# Tuning an antibody Fv against CbpM

The target, chaperone modulatory protein CbpM from Thiomonas: MNAPSNANAAPLVGVVLEEQIDITVDQVCALCRVERTQIVHLVEEGVIDPMQPASAVAQWRFSGEALARARRAVRLQRELELNPAAAALVLDLLDEIAALREALRR

The starting antibody Fv: VH: QVELVQSGAEVKKPGESLKISCKGSGYVSKKHIIGWVRQAPGKGLEWMGEILPYEGDTEYSPSFQGQVTISADKSISTAYLQWSSLKASDTAMYYCARRNRAVLYFTYWGQGTLVTVSS VL: DIALTQPASVSGSPGQSITISCTGTSSDIGGYSPVSWYQQHPGKAPKLMIYEDTMRASGVSNRFSGSKSGNTASLTISGLQAEDEADYYCSSYVNSLKIFVFGGGTKLTVL

The site centres on a target helix running from R36 to the acidic pair E44 and E45, and on the stretch from G46 to W60, which is mostly loop. A separate helical patch contributes A88, L89 and D92. At the start, CDR-H3 spans the acidic pair and the loop, CDR-H1 reaches from around G46 to the separate patch, and the light chain meets R36, V40, A56 and V57.

Antibody residues carry the prefix H: for the heavy chain or L: for the light chain, and target residues carry none. Numbering is sequential along each chain and follows no antibody scheme. All structures and shifts in binding described here come from computation, not experiment. Each design is built on and compared with the current lead, the best sequence up to that point.

## 1. H:A102L

H:A102L, in CDR-H3, has a strongly negative predicted effect. The alanine rests against target P50, whereas with leucine the complex cannot be modelled reliably, so there are no new contacts to compare. The space beside the proline may be too small for a larger, branched side chain. The starting Fv remains the current lead.

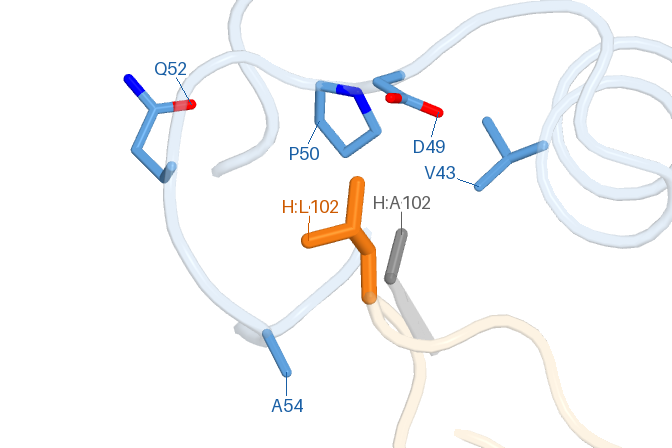
H:A102L, with the old side chain in gray, the new one in orange, and target V43, D49, P50, Q52 and A54 in blue. Each close-up shows one of several predicted models, with close polar atoms joined by dashes; the text follows the consensus of the predictions, so the two can differ.

## 2. L:E52T

With L:E52T in CDR-L2, the Fv is predicted to bind more weakly. Glutamate lies against A56 and V57 and hydrogen-bonds to the V57 backbone. Threonine keeps both neighbours but loses the bond, perhaps because it is too short to reach. Elsewhere, H:A102 gains a backbone hydrogen bond with A54 and H:L104 leaves S55. The glutamate stays.

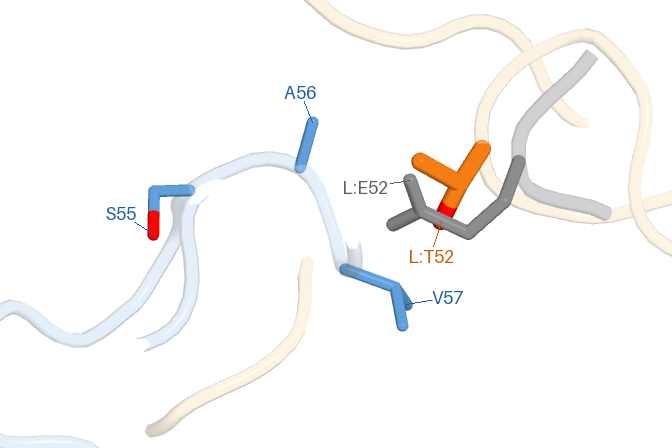
L:E52T beside target S55, A56 and V57.

## 3. H:Y54H

H:Y54H, in CDR-H2, leaves predicted binding about the same. Neither tyrosine nor histidine makes a lasting contact with the target, which probably explains why the choice of ring matters little. The mutation is not carried forward.

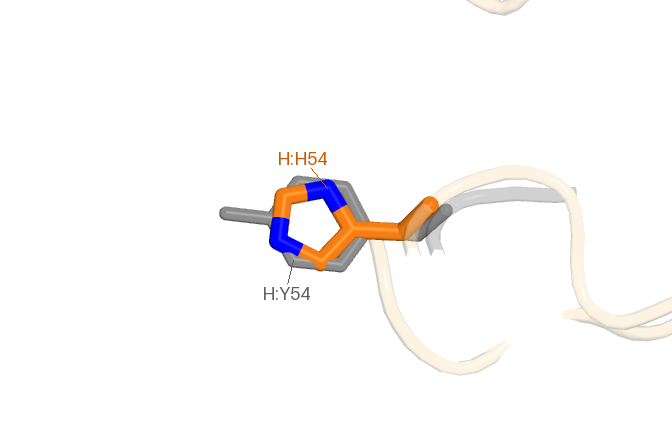
H:Y54H, with no target residue near enough to be drawn.

## 4. H:T107V

The predicted effect of H:T107V, in CDR-H3, is neutral. Threonine only grazes E44. Valine, similar in shape but with a methyl in place of the hydroxyl, sits against it more fully. The closer contact brings no evident benefit, and the current lead is unchanged.

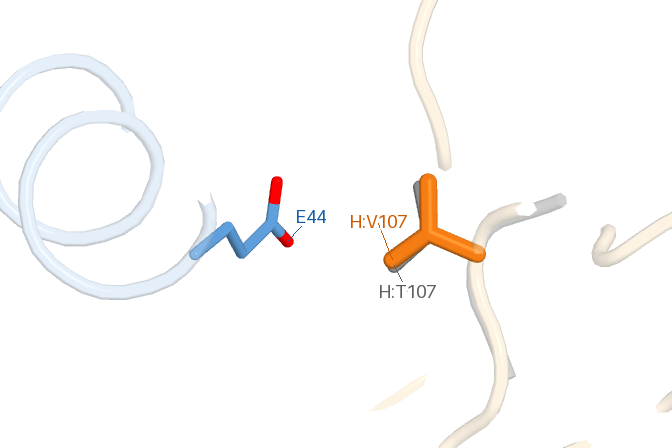
H:T107V next to target E44.

## 5. H:K31F

The design carrying H:K31F, in CDR-H1, is predicted to bind more tightly. Lysine lies along G46 and D49, with a hydrogen bond to the G46 backbone and a salt bridge to D49. Phenylalanine covers the same residues without either polar interaction. Meanwhile, H:R101 comes against P53, and the H:A102 backbone gains a hydrogen bond to W60.

A surface salt bridge can be worth little, since both charges must shed water and a flexible side chain must hold still. A rigid ring may cover this spot at lower cost, and the adjustments in CDR-H3 may also help. This design becomes the current lead.

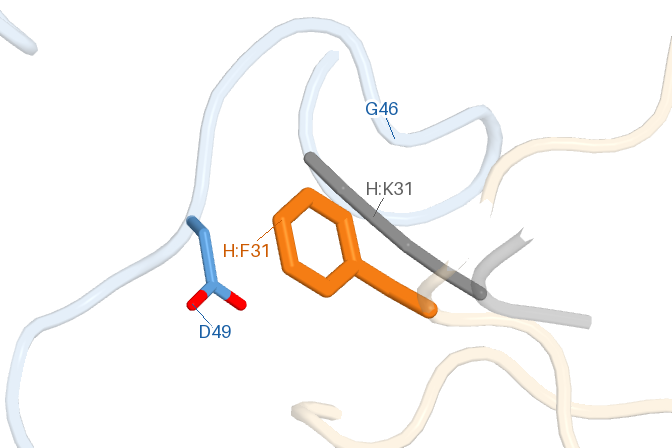
H:K31F with target G46 and D49.

## 6. H:T107R + L:E52W

Combining H:T107R in CDR-H3 with L:E52W in CDR-L2 has a negative predicted effect. Arginine turns a glancing contact with E44 into packing and a salt bridge. Tryptophan spreads across S55, A56, V57 and W60, but gives up the hydrogen bond to the V57 backbone. Nearby, L:P34 picks up S55, while H:R101 loses its contact with P53 and its backbone bond with A54, and H:L104 also leaves A54.

The bulky ring may displace CDR-H3 from the target loop, and the missing V57 bond echoes design 2. Neither mutation is tested alone, so their effects cannot be separated. Both are dropped.

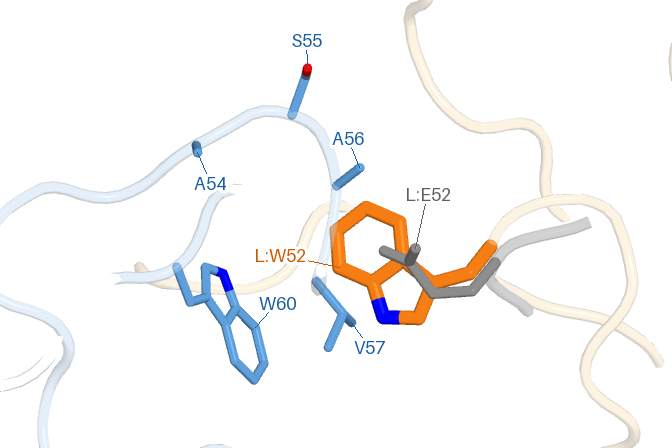
L:E52W among target A54, S55, A56, V57 and W60.

## 7. H:L104I

For H:L104I, in CDR-H3, the predicted effect is positive. Leucine touches A54 and S55, and isoleucine only A54. Elsewhere, L:S58 gains a hydrogen bond to target H41, and H:R101 loses contact with P53. These contacts do not clearly explain the gain, although isoleucine branches closer to the backbone and might steady the loop. H:L104I joins H:K31F in the current lead.

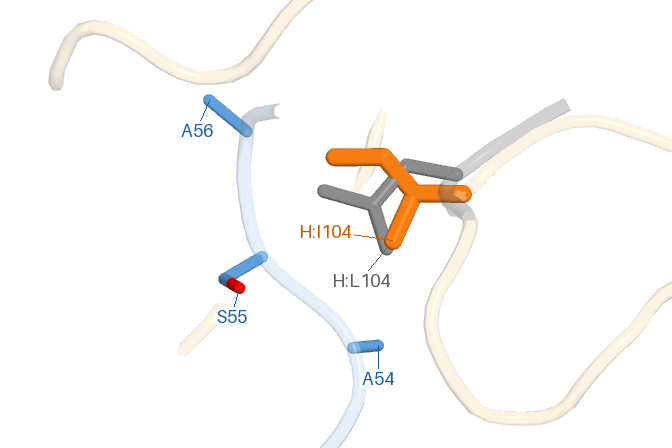
H:L104I alongside target A54, S55 and A56.

## 8. H:Y27A

H:Y27A, in CDR-H1, gives an Fv that is predicted to bind more weakly. Tyrosine lies across A88, L89 and D92 and hydrogen-bonds to D92, a natural match for a nonpolar patch with an acidic edge. Alanine has no stable contact with the target, and losing this patch is the likely cost.

H:S29 also leaves G46, and L:S58 loses its bond to target H41. In return, H:H32 bonds to the E44 backbone and H:A102 meets W60. The tyrosine is retained.

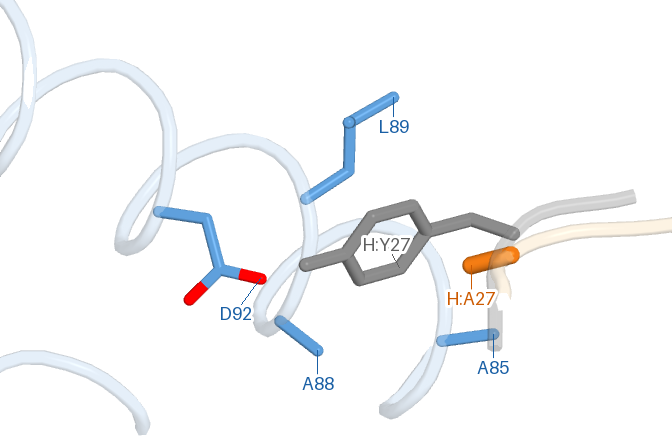
H:Y27A facing target A85, A88, L89 and D92.

## 9. H:Y27W + H:I104H

Together, H:Y27W in CDR-H1 and H:I104H in CDR-H3 have a negative predicted effect. Tryptophan still reaches L89 and D92 but loses A88 and the hydrogen bond to D92. Histidine trades isoleucine's contact with A54 for one with S55, bonding to its backbone. The surrounding shifts seen in design 8 recur, H:H32 also meets E45, and H:R101 loses its backbone bond with A54.

A poorer fit on the helical patch, a looser hold on A54, or both could be responsible. Neither mutation is kept.

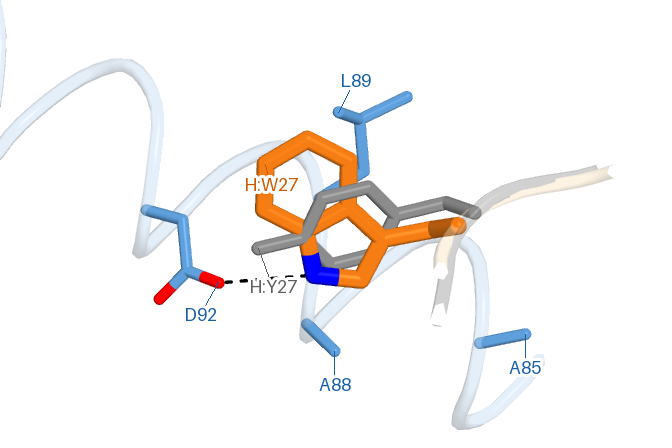
H:Y27W near target A85, A88, L89 and D92.

## 10. H:Y108D

Predicted binding is essentially unchanged by H:Y108D, at the end of CDR-H3. Tyrosine leans on E45 and hydrogen-bonds to it, whereas aspartate makes no persistent contact. H:S29 also loses touch with G46. Unlike H:Y27, this tyrosine seems dispensable, which shows that a hydrogen bond in a model need not contribute much. The current lead stays as it is.

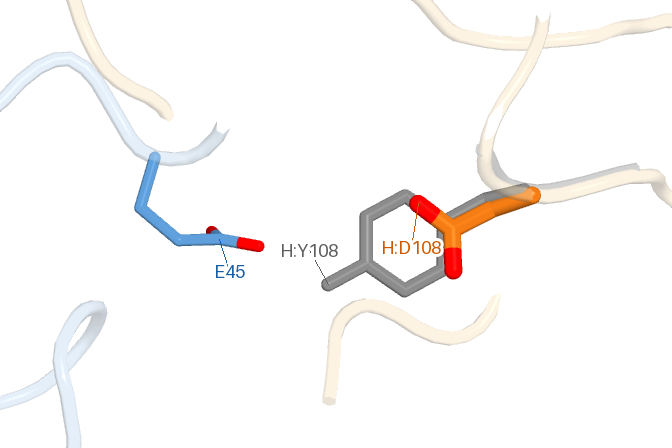
H:Y108D by target E45.

## 11. H:N100Q + L:Y51I

With H:N100Q in CDR-H3 and L:Y51I in the light-chain framework, the Fv is predicted to bind more tightly. Asparagine contacts V43 and E44 and hydrogen-bonds to the V43 backbone. Glutamine, a methylene longer, keeps that packing but bonds instead to the I48 backbone and to D49. On the light chain, tyrosine rests on V40, while isoleucine only brushes V40 and E44.

H:H32 gains a bond to the E44 backbone and contact with E45, H:I104 reaches S55, and L:S58 loses its bond to target H41. Glutamine's reach is a plausible explanation, but the smaller framework residue could also let the interface settle, so the credit belongs to the pair. Both enter the current lead.

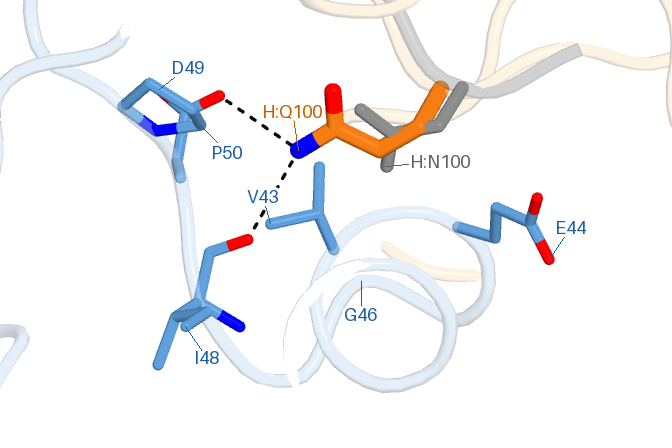
H:N100Q amid target V43, E44, G46, I48, D49 and P50.

## 12. H:R101H

The predicted effect of H:R101H, in CDR-H3, is negative. Arginine forms a salt bridge with D49. Histidine, shorter and mostly uncharged at neutral pH, hydrogen-bonds to D49 and sits against it and P53. H:F31 comes away from G46 and D49, and H:Q100 loses its I48 bond while gaining contact with G46. H:A102 adds a backbone bond with A54.

The cost may come from the lost charge, the disturbed neighbours, or both. Arginine stays.

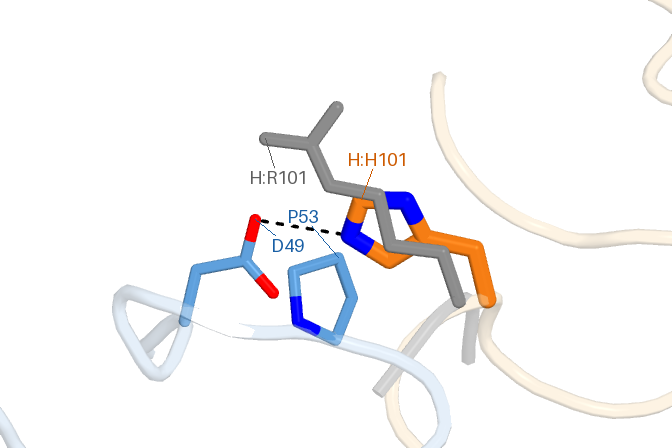
H:R101H with target D49 and P53.

## 13. H:Q100N + H:I104A

The design with H:Q100N + H:I104A, both in CDR-H3, is predicted to bind more weakly. Asparagine returns to the V43 backbone, giving up the bonds to I48 and D49. Alanine only skims S55, where isoleucine covers both A54 and S55. H:A102 gains contact with W60.

The result fits the idea that the longer side chains help hold the target loop, but it isolates neither position. The current lead keeps H:Q100 and H:I104.

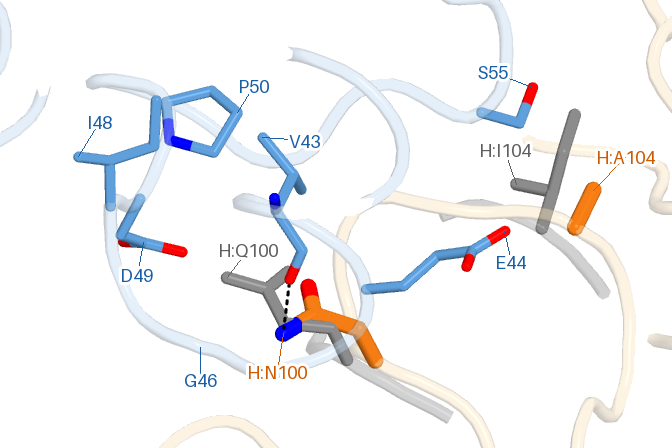
H:Q100N + H:I104A with target V43, E44, G46, I48, D49, P50 and S55.

## 14. L:M55V

L:M55V, in CDR-L2, has a negative predicted effect. Methionine extends to R36 and T37, and valine makes no lasting target contact, which suggests that length matters here. The heavy chain shifts too: H:Q100 gains contact with E45 and G46, H:F31 leaves G46, and H:H32 loses its hold on the E44 backbone and on E45. The mutation is set aside.

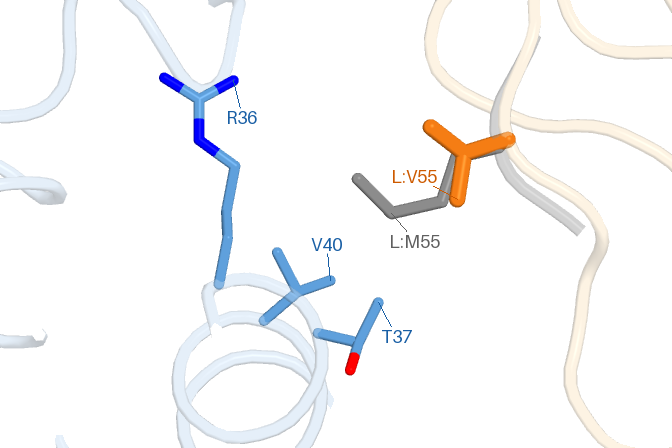
L:M55V opposite target R36, T37 and V40.

## 15. H:V103I

H:V103I, in CDR-H3, makes no appreciable difference to predicted binding. Valine rests against W60, and isoleucine keeps that contact while also reaching V43 and E44. There seems to be room for the extra carbon but little reward for it, so the current lead keeps valine.

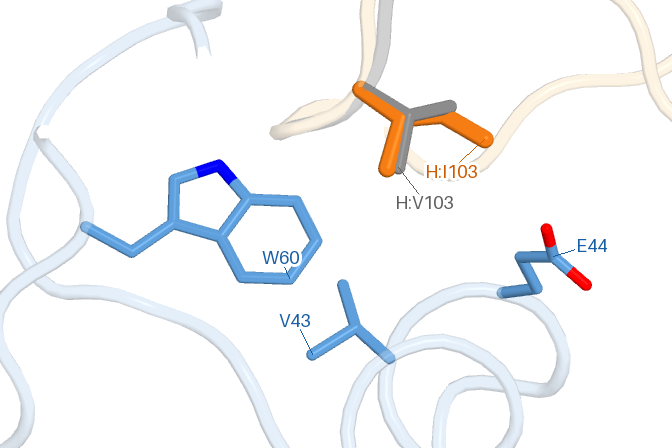
H:V103I beside target V43, E44 and W60.

## The final design

The best overall is design 11: VH: QVELVQSGAEVKKPGESLKISCKGSGYVSKFHIIGWVRQAPGKGLEWMGEILPYEGDTEYSPSFQGQVTISADKSISTAYLQWSSLKASDTAMYYCARRQRAVIYFTYWGQGTLVTVSS VL: DIALTQPASVSGSPGQSITISCTGTSSDIGGYSPVSWYQQHPGKAPKLMIIEDTMRASGVSNRFSGSKSGNTASLTISGLQAEDEADYYCSSYVNSLKIFVFGGGTKLTVL

It carries H:K31F + H:N100Q + H:L104I + L:Y51I. It is predicted to bind far more tightly than the starting Fv, and its interface is modelled with confidence.

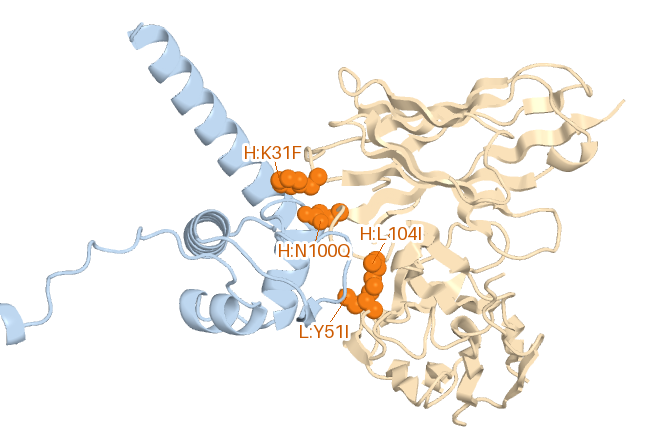
The whole final complex, with the target in pale blue, the binder in pale orange, and side chains that differ from the start as orange spheres.

## What CbpM wants from a binder

Around target G46 to D49, the predictions favor a ring backed by polar partners: phenylalanine over lysine at H:31, arginine at H:101 for the salt bridge, and glutamine at H:100, whose benefit is seen together with isoleucine at L:51. Along the rest of the loop, they favor compact nonpolar side chains, with alanine at H:102 against P50, valine or isoleucine at H:103 against W60, and isoleucine at H:104 against A54 and S55.

At the edges, the predictions favor side chains with enough reach: H:Y27 to cover A88 and L89 and bond to D92, L:E52 to bond to the V57 backbone, and L:M55 to meet R36 and T37. H:H32, H:R98 and H:Y105 engage E44 and E45 in the final model, though no mutation tests them. The single mutations at H:54, H:107 and H:108 have little predicted effect.

The predictions argue most strongly against bulk at H:102, and also against shortening H:Y27, H:R101 or L:M55, or giving up the hydrogen bond from L:E52. Added contact alone does not reliably improve predicted binding, so each new side chain is best judged together with what its neighbours gain or lose.